The target is a YdcF family protein from Clostridia.

Target sequence: MEKTDAIIVLGHRLLPGNLPSDDLKRRIDRAVALWRETNAPIVMPCGGITHERQRTEAEVMREMLVERGVPGDIIHLEDKSRITLENMLNAYELLGPDRRVAVVSSDYHMDMALKDCRAVGLNAYGVGAETPDTAYRDEMRARLNGFEEKLDELRARGVTNRQIIDMFMERAREAHEKGIRPEDNLHGRKPDGAEK

Starting minibinder sequence: MSHLFKSSTDNFKDPLVALFAFGVEQDIKFWEAKGIPSEGALEFMEDDIKEMRKQLKSKKLTKEIKKEVRKVLKELEKVYRKWKKALQ

Predicted starting complex, target first:
Amino acid sequence: MEKTDAIIVLGHRLLPGNLPSDDLKRRIDRAVALWRETNAPIVMPCGGITHERQRTEAEVMREMLVERGVPGDIIHLEDKSRITLENMLNAYELLGPDRRVAVVSSDYHMDMALKDCRAVGLNAYGVGAETPDTAYRDEMRARLNGFEEKLDELRARGVTNRQIIDMFMERAREAHEKGIRPEDNLHGRKPDGAEK
Amino acid sequence: MSHLFKSSTDNFKDPLVALFAFGVEQDIKFWEAKGIPSEGALEFMEDDIKEMRKQLKSKKLTKEIKKEVRKVLKELEKVYRKWKKALQ
């Protein structure tokens, strides 16, 4: 069995009421299974900002991990990033280049996640959670791969990973400061007075 | 392509304007995938438009960069008007 010094599990947008999506549940279950297989000393849920004064994705993920038997004292949150590249940079700053890291996410997200790990120098391997709906899986994979292809075009023109992170984080910070977040579709999210 | 404006990497000489345009495009795609945007999404677009207009008045940007920022602003304003009407 390969040595694993840390498990990073990537978040997914919460449903109304801070409820985990099916994708998030599958990612957590896969991370717990991996933790039981490897006994990794660090588990790092990564998941960014929700509504002002509401719970972050990483906080919900921590509870899910504890409910499934992961000791709370080995769980370290990364709860500030909106994009995968920043998750990986933050993980690199905490873990360094020498630790062997497993990155857990949905199978459709794995190409993007591992590319970002290589870009920041994190010593990682991927563990994908299977997505049962194969049409949905293939659509999401194509979307994320298209995203990364565009970033590569910008990199070829001299855009740095720091510039990419800074641009996306500034947009996320502005939305968070104003309490404004991208909403669910027409039937999902109901604002209250505090969310404006 | 079915995007509301052309690819950010091909339409912009300044690579940082291209990066910014890509960020705007990603937000628009996200909102389109969610359907008609919420009031929160419209407020974010309003603030983004306001900030771009402020930058266009700044002495910090060259004439060439401002020309490209205006292209992004025009496309975002178009999307904003369409979706504001849809939410009425």

All structures and binding outcomes described here come from computation, not from experiment.

Step 1 introduces L19→F in helix 1 of the binder, and predicted binding is far weaker. L19 sits among target residues L154, Q163, I164 and M167, whereas the F19 variant cannot be placed reliably on the target. This largely hydrophobic pocket probably fits leucine too closely to accept a rigid aromatic ring. The starting design remains the current lead.

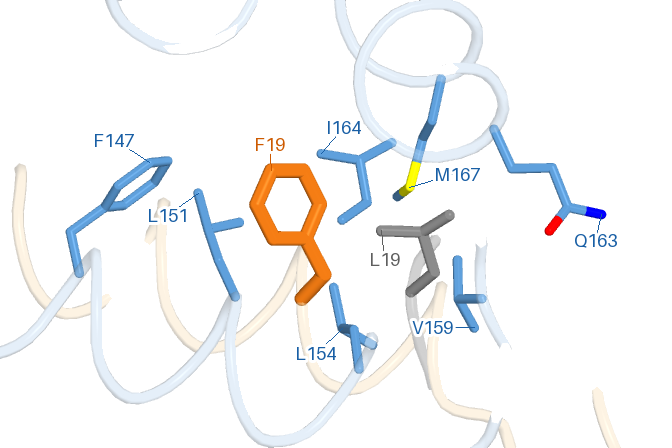
L19→F, with the old side chain in gray, the new one in orange and target residues, including L154, Q163, I164 and M167, in blue. In every panel, a dashed line is a polar contact in that particular model; the description keeps to bonds found in a majority of the models.

Step 2, G23→D + I36→F, underperforms in silico. In helix 1, G23 only grazes target M167, F168 and R171; D23 rests against target F168 and R171, forms a salt bridge with the latter and hydrogen-bonds to target H187. Loop position 36 has no lasting contact with either side chain. The binder shifts, and although its F20 and S38 find new contacts, its L19 loses target Q163. The displacement may cost more than the new bonds return, but neither replacement is tested alone.

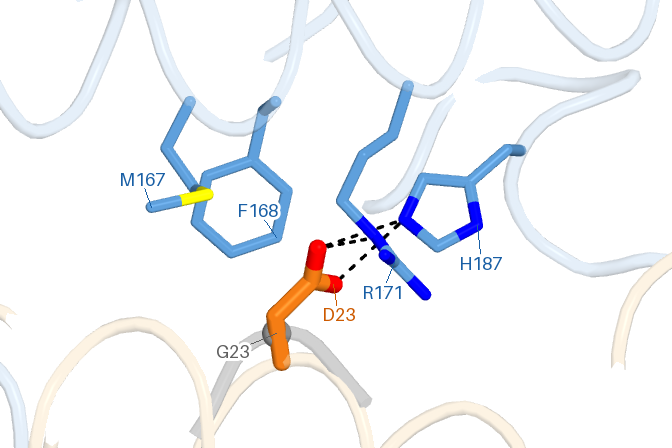
G23→D beside target M167, F168, R171 and H187.

In step 3, L19→V + F22→Y is predicted to bind far worse. The original residues fill adjoining hydrophobic sites, with F22 against target F147, K150, L151, L154 and F168, and the variant has no dependable docking arrangement. Valine may underfill its pocket, tyrosine may bring a hydroxyl into nonpolar surroundings, or both.

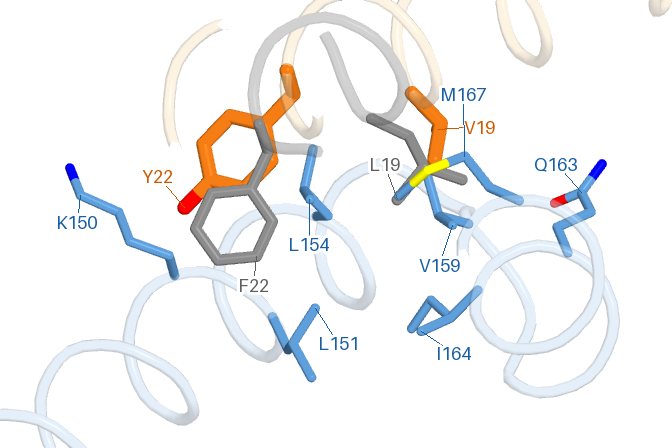
L19→V + F22→Y laid onto the earlier design's pose, with target residues including K150, L151, L154, I164 and M167.

Step 4 makes the replacement E77→K in helix 3, which is expected to help. Neither side chain engages the target, and the only new feature, binder D47 approaching the like-charged target E174, does not explain the gain. The K77 variant becomes the current lead.

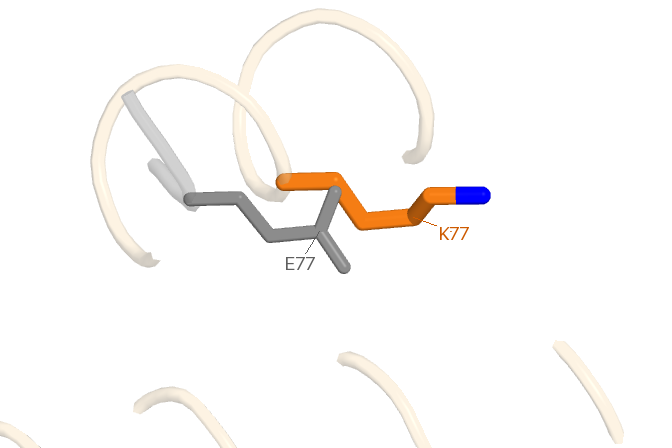
E77→K, with no target residue near enough to be drawn.

Step 5, K13→E + F20→W, outperforms the current lead in silico. Loop position 13 gives up a backbone hydrogen bond to target R157. In helix 1, W20 skims target M167 and R171, where F20 skims only R171. The binder settles differently: its L4, L16 and V24 gain packing against target M167, Q163 and R171, respectively, while its T9 leaves target E153 and L154. The benefit may come from this repositioning, though it cannot be assigned to either replacement. Both are carried forward.

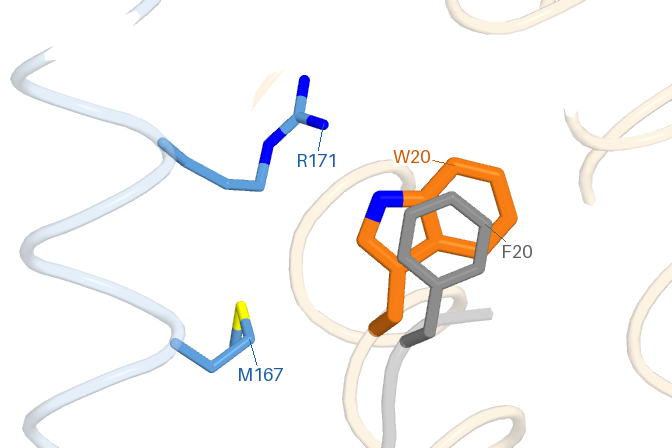
F20→W near target M167 and R171.

Step 6 applies L19→F to the updated lead, and the replacement is again predicted to weaken binding greatly. L19 still occupies the pocket of target L154, Q163, I164 and M167, and F19 again leaves the binder's placement uncertain. The apparent shape requirement thus survives the shift in pose.

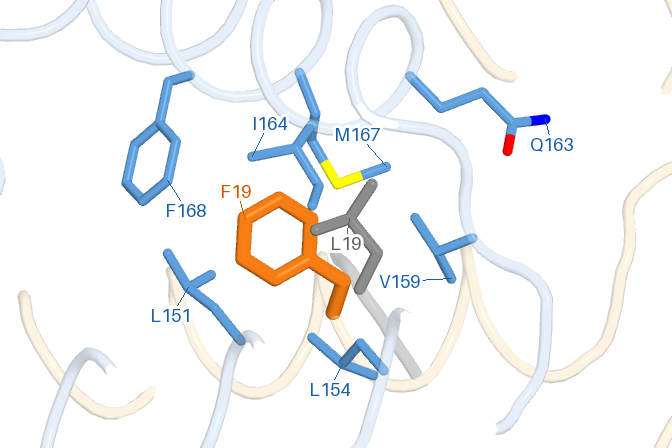
L19→F among target residues including L154, Q163, I164, M167 and F168.

With E43→Y + F44→W in helix 2, step 7 leaves predicted binding about the same. Y43 loses the contact that E43 makes with target K178. W44 covers the same target patch as F44 (R171, E174, A175, K178 and I180) and adds a hydrogen bond to E174. Binder K34 and S38 gain contacts with target D184, but binder F22 loses target F168 and binder V24 loses target R171. These changes may cancel, and the pair is not kept.

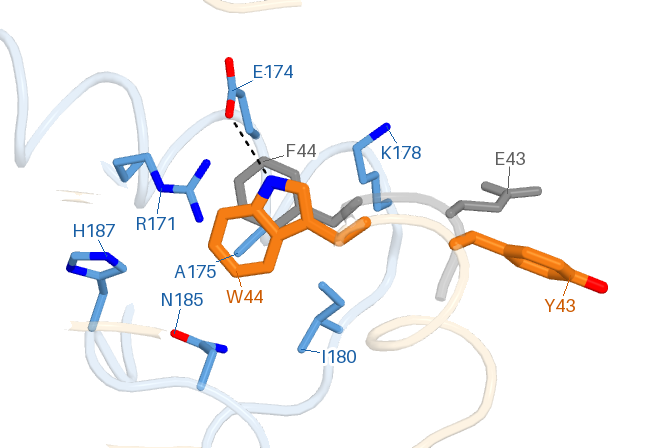
E43→Y + F44→W with target residues including R171, E174, A175, K178 and I180.

Step 8, V24→I in helix 1, performs on a par with the current lead in silico. Valine lies against target R171, while isoleucine, despite its extra carbon, only brushes it. A salt bridge between binder E64 and target R157 also disappears, suggesting that neither contact is decisive. V24 stays.

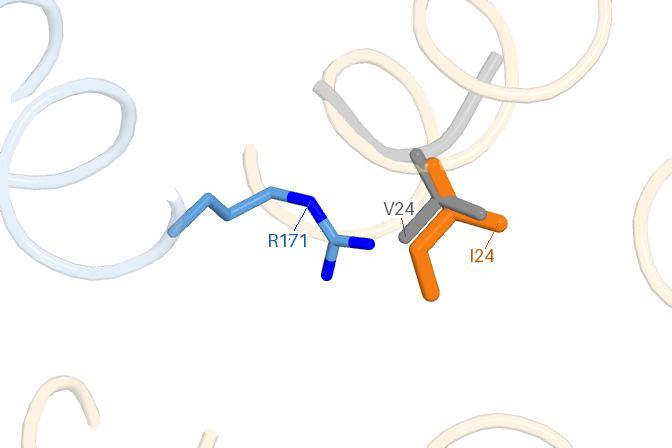
V24→I next to target R171.

In step 9, L4→D is expected neither to help nor to hurt. This residue in the binder's N-terminal loop trades hydrophobic contact with target M167 for a place near the like-charged target D166. The exchange looks unfavorable, but a flexible loop may absorb it. The current lead is unchanged.

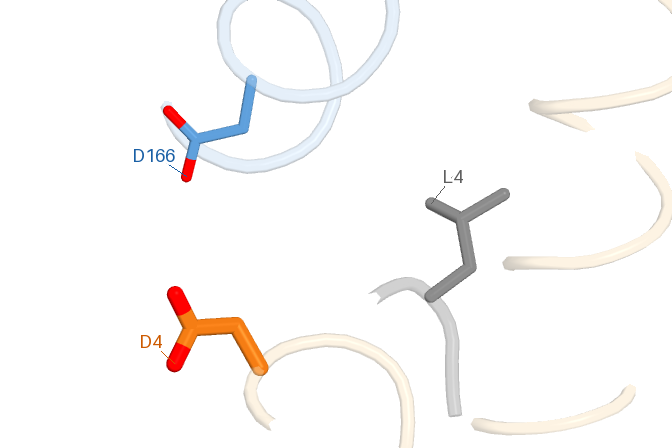
L4→D near target D166, with the old binder laid onto the new pose.

Step 10 combines two loop replacements, H3→R + P37→W, with little effect on predicted binding. H3 contacts and hydrogen-bonds to target E170, whereas R3 lies near the positive target R173. Position 37 swaps a glancing contact with target L186 for one with N185. New packing of binder D27, W31 and I36 against target R171, I180 and N185, respectively, may offset the lost bond. Neither replacement is retained.

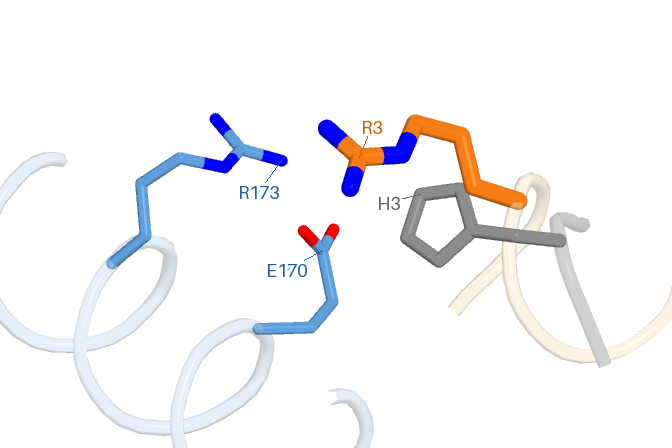
H3→R with target E170 and R173.

Step 11, F30→Y in helix 1, is predicted to bind about as well as the current lead. F30 grazes target R13, and Y30 instead grazes target P182 and N185, while binder K34 comes near the like-charged R13. Neither ring is firmly seated, which may be why the hydroxyl matters little. F30 is kept.

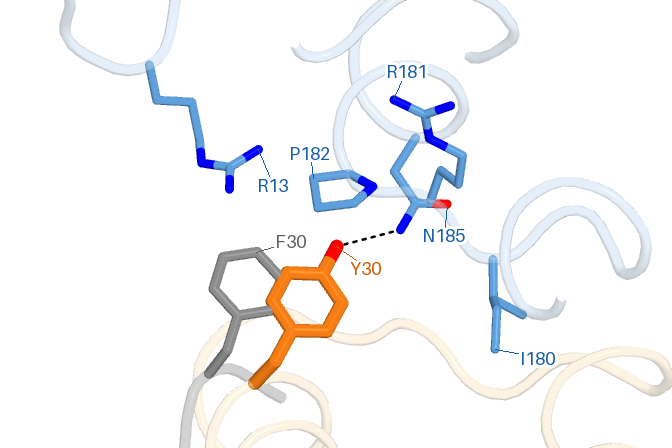
F30→Y with target residues including R13, P182 and N185.

Step 12 introduces E64→T in helix 3, and predicted binding is essentially unchanged. The short, neutral threonine hardly reaches target R157 and cannot reproduce the glutamate's salt bridge to it. As in step 8, this ion pair seems dispensable, perhaps because water competes for both charges. The current lead stands.

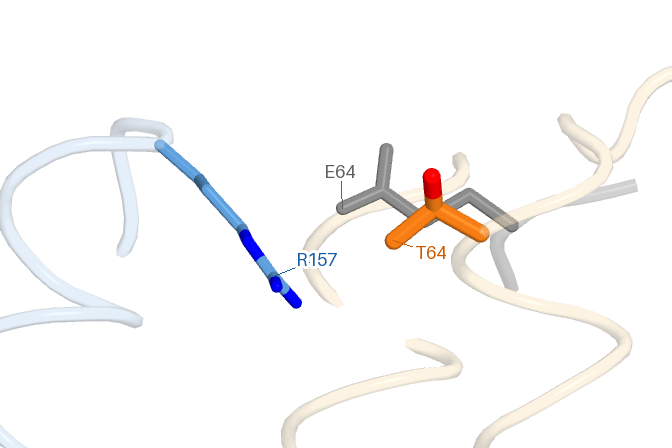
E64→T beside target R157.

In step 13, E13→K + F30→W is expected to hurt. K13 restores the backbone hydrogen bond to target R157, and W30, like F30, makes only marginal contact with target R13. Binder L4 and V24 lose the packing on target M167 and R171 acquired in step 5, and binder E64 loses its salt bridge. The lysine may partly undo that earlier rearrangement, but an effect of the tryptophan cannot be excluded. The pair is dropped.

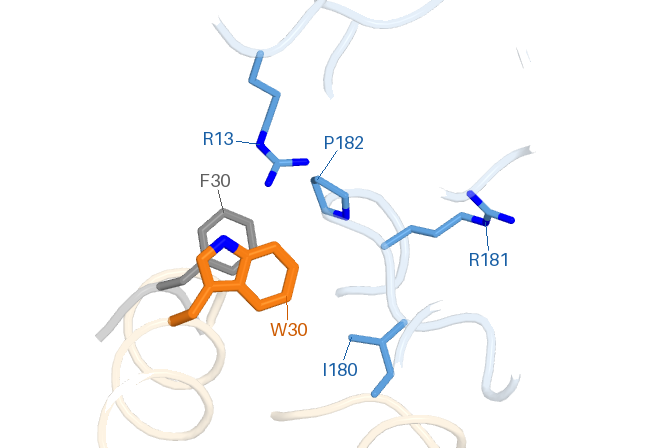
F30→W with target R13, I180, R181 and P182.

Step 14, L87→R at the end of helix 3, roughly matches the current lead in silico. Neither residue holds a contact with the target, consistent with a tolerant position outside the interface. Binder F30 picks up target R189 and P191 without evident benefit, and L87 remains.

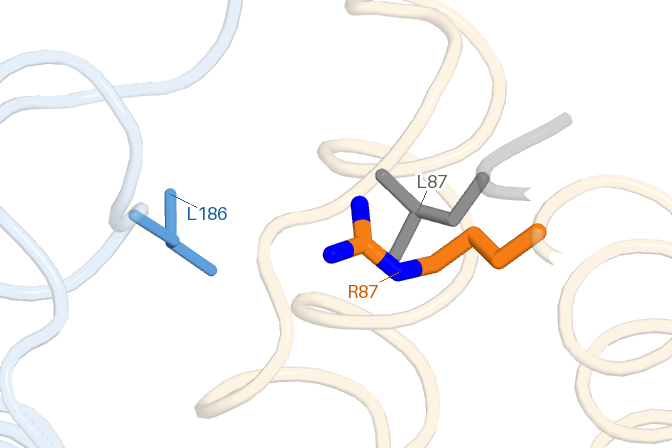
L87→R with target L186.

Step 15 tests F44→Y, which makes no appreciable difference to predicted binding. Tyrosine keeps the packing against target R171, E174, A175 and I180, loses K178, and hydrogen-bonds to both the backbone and side chain of R171. The salt bridge from binder E64 is also lost. The added hydrogen bonds may merely repay the cost of removing polar groups from water. The replacement is not adopted.

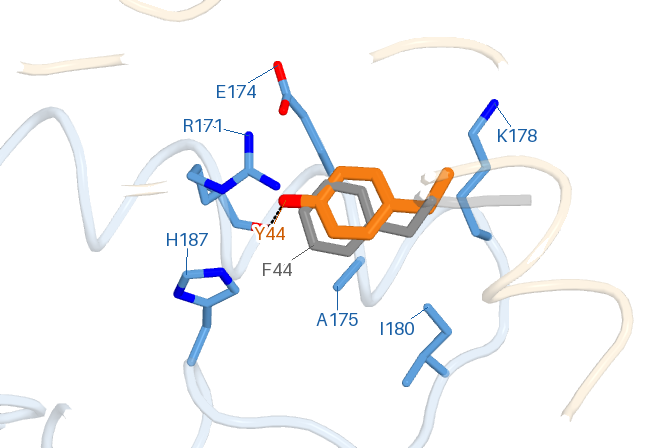
F44→Y with target residues including R171, E174, A175, K178 and I180.

Step 16 tests F44→L, which is predicted to strengthen binding. Leucine touches only target R171 and A175, giving up E174, K178 and I180. In helix 1, binder W31 now rests on target I180, and binder K34 packs against target D184 and forms a salt bridge with it. A smaller, nonaromatic residue may let helix 1 settle better than phenylalanine, tyrosine or tryptophan does. The new contacts are not a full explanation, since they appear separately in steps 7 and 10 without a net gain. The L44 variant becomes the current lead.

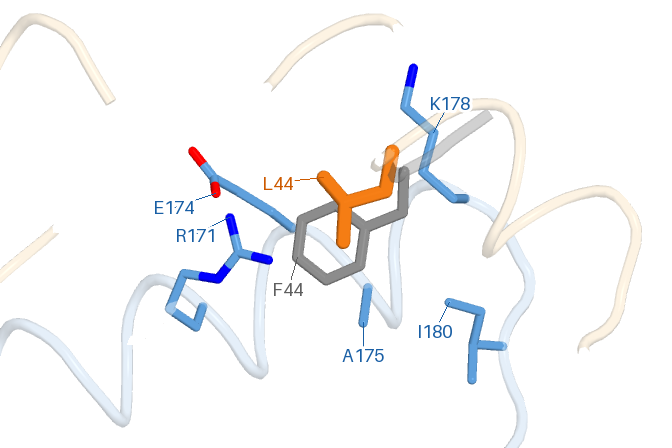
F44→L with target R171, E174, A175, K178 and I180.

Step 17, Q26→K in helix 1, underperforms in silico. Both side chains lie against target F147 and F168, so the contacts alone do not account for the result. A charged amine is plausibly more costly than a neutral amide to hold against this hydrophobic surface. Q26 is retained.

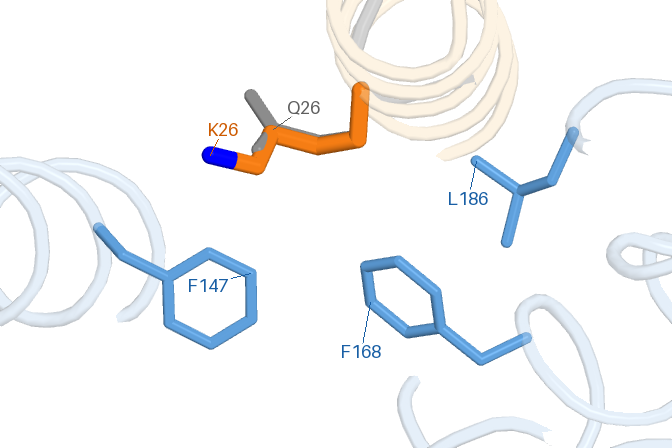
Q26→K with target F147, F168 and L186.

In step 18, Q26→Y is predicted to bind worse. Tyrosine keeps the contacts with target F147 and F168, reaches target I83 and hydrogen-bonds to the backbone of target R82. Binder D27 gains a salt bridge to R82, and binder L44 meets target K178. However, binder F30 loses target D184 and N185, and binder M1 loses a backbone hydrogen bond to target E174. Accommodating the larger ring may disturb more than it adds, and the replacement is discarded.

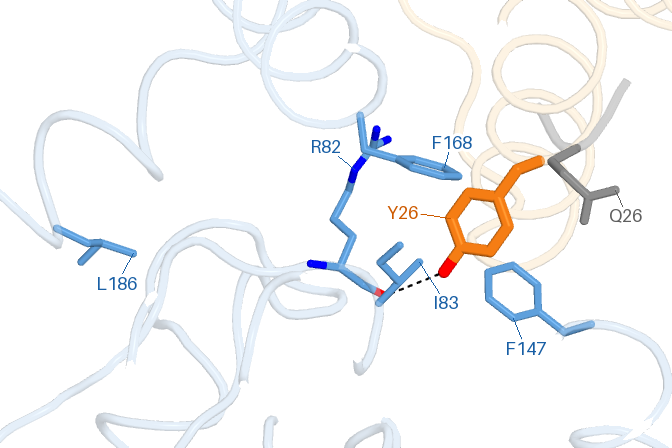
Q26→Y with target R82, I83, F147, F168 and L186.

The best design overall is the one from step 16, carrying K13→E + F20→W + F44→L + E77→K. It is predicted to bind far better than the starting design, and its interface is modelled with confidence.

Final sequence: MSHLFKSSTDNFEDPLVALWAFGVEQDIKFWEAKGIPSEGALELMEDDIKEMRKQLKSKKLTKEIKKEVRKVLKELKKVYRKWKKALQ

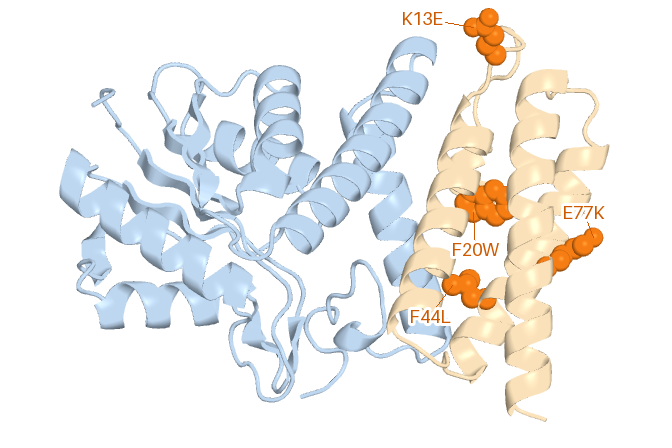
The whole final complex, with the target in pale blue, the binder in pale orange and the side chains that differ from the start as orange spheres.

The predictions favor a binder whose first helix fits closely against the target's hydrophobic helical surface. Binder position 19 calls for leucine in the pocket of target L154, Q163, I164 and M167, supported by binder F22 against target F147, K150, L151 and F168. At binder position 26, neutral glutamine is preferred to lysine or tyrosine. At position 44, leucine against target R171 and A175 is preferred to the aromatic residues, although they touch more of the target. Around this core, binder D27 and D48 pair with target R171, D47 with target K178 and K34 with target D184, and W31 covers target I180; none of these is tested by replacement. E13 with W20 is favored as a pair, and K77 is favored without an evident contact.

The changes to avoid, according to the predictions, are above all L19→F and L19→V + F22→Y, followed by lysine or tyrosine at position 26 and the pairs G23→D + I36→F and E13→K + F30→W. Binder positions 4, 24, 64 and 87 tolerate the single replacements tried. Extra hydrogen bonds and salt bridges do not reliably improve predicted binding, so preserving the fit of the hydrophobic core comes first.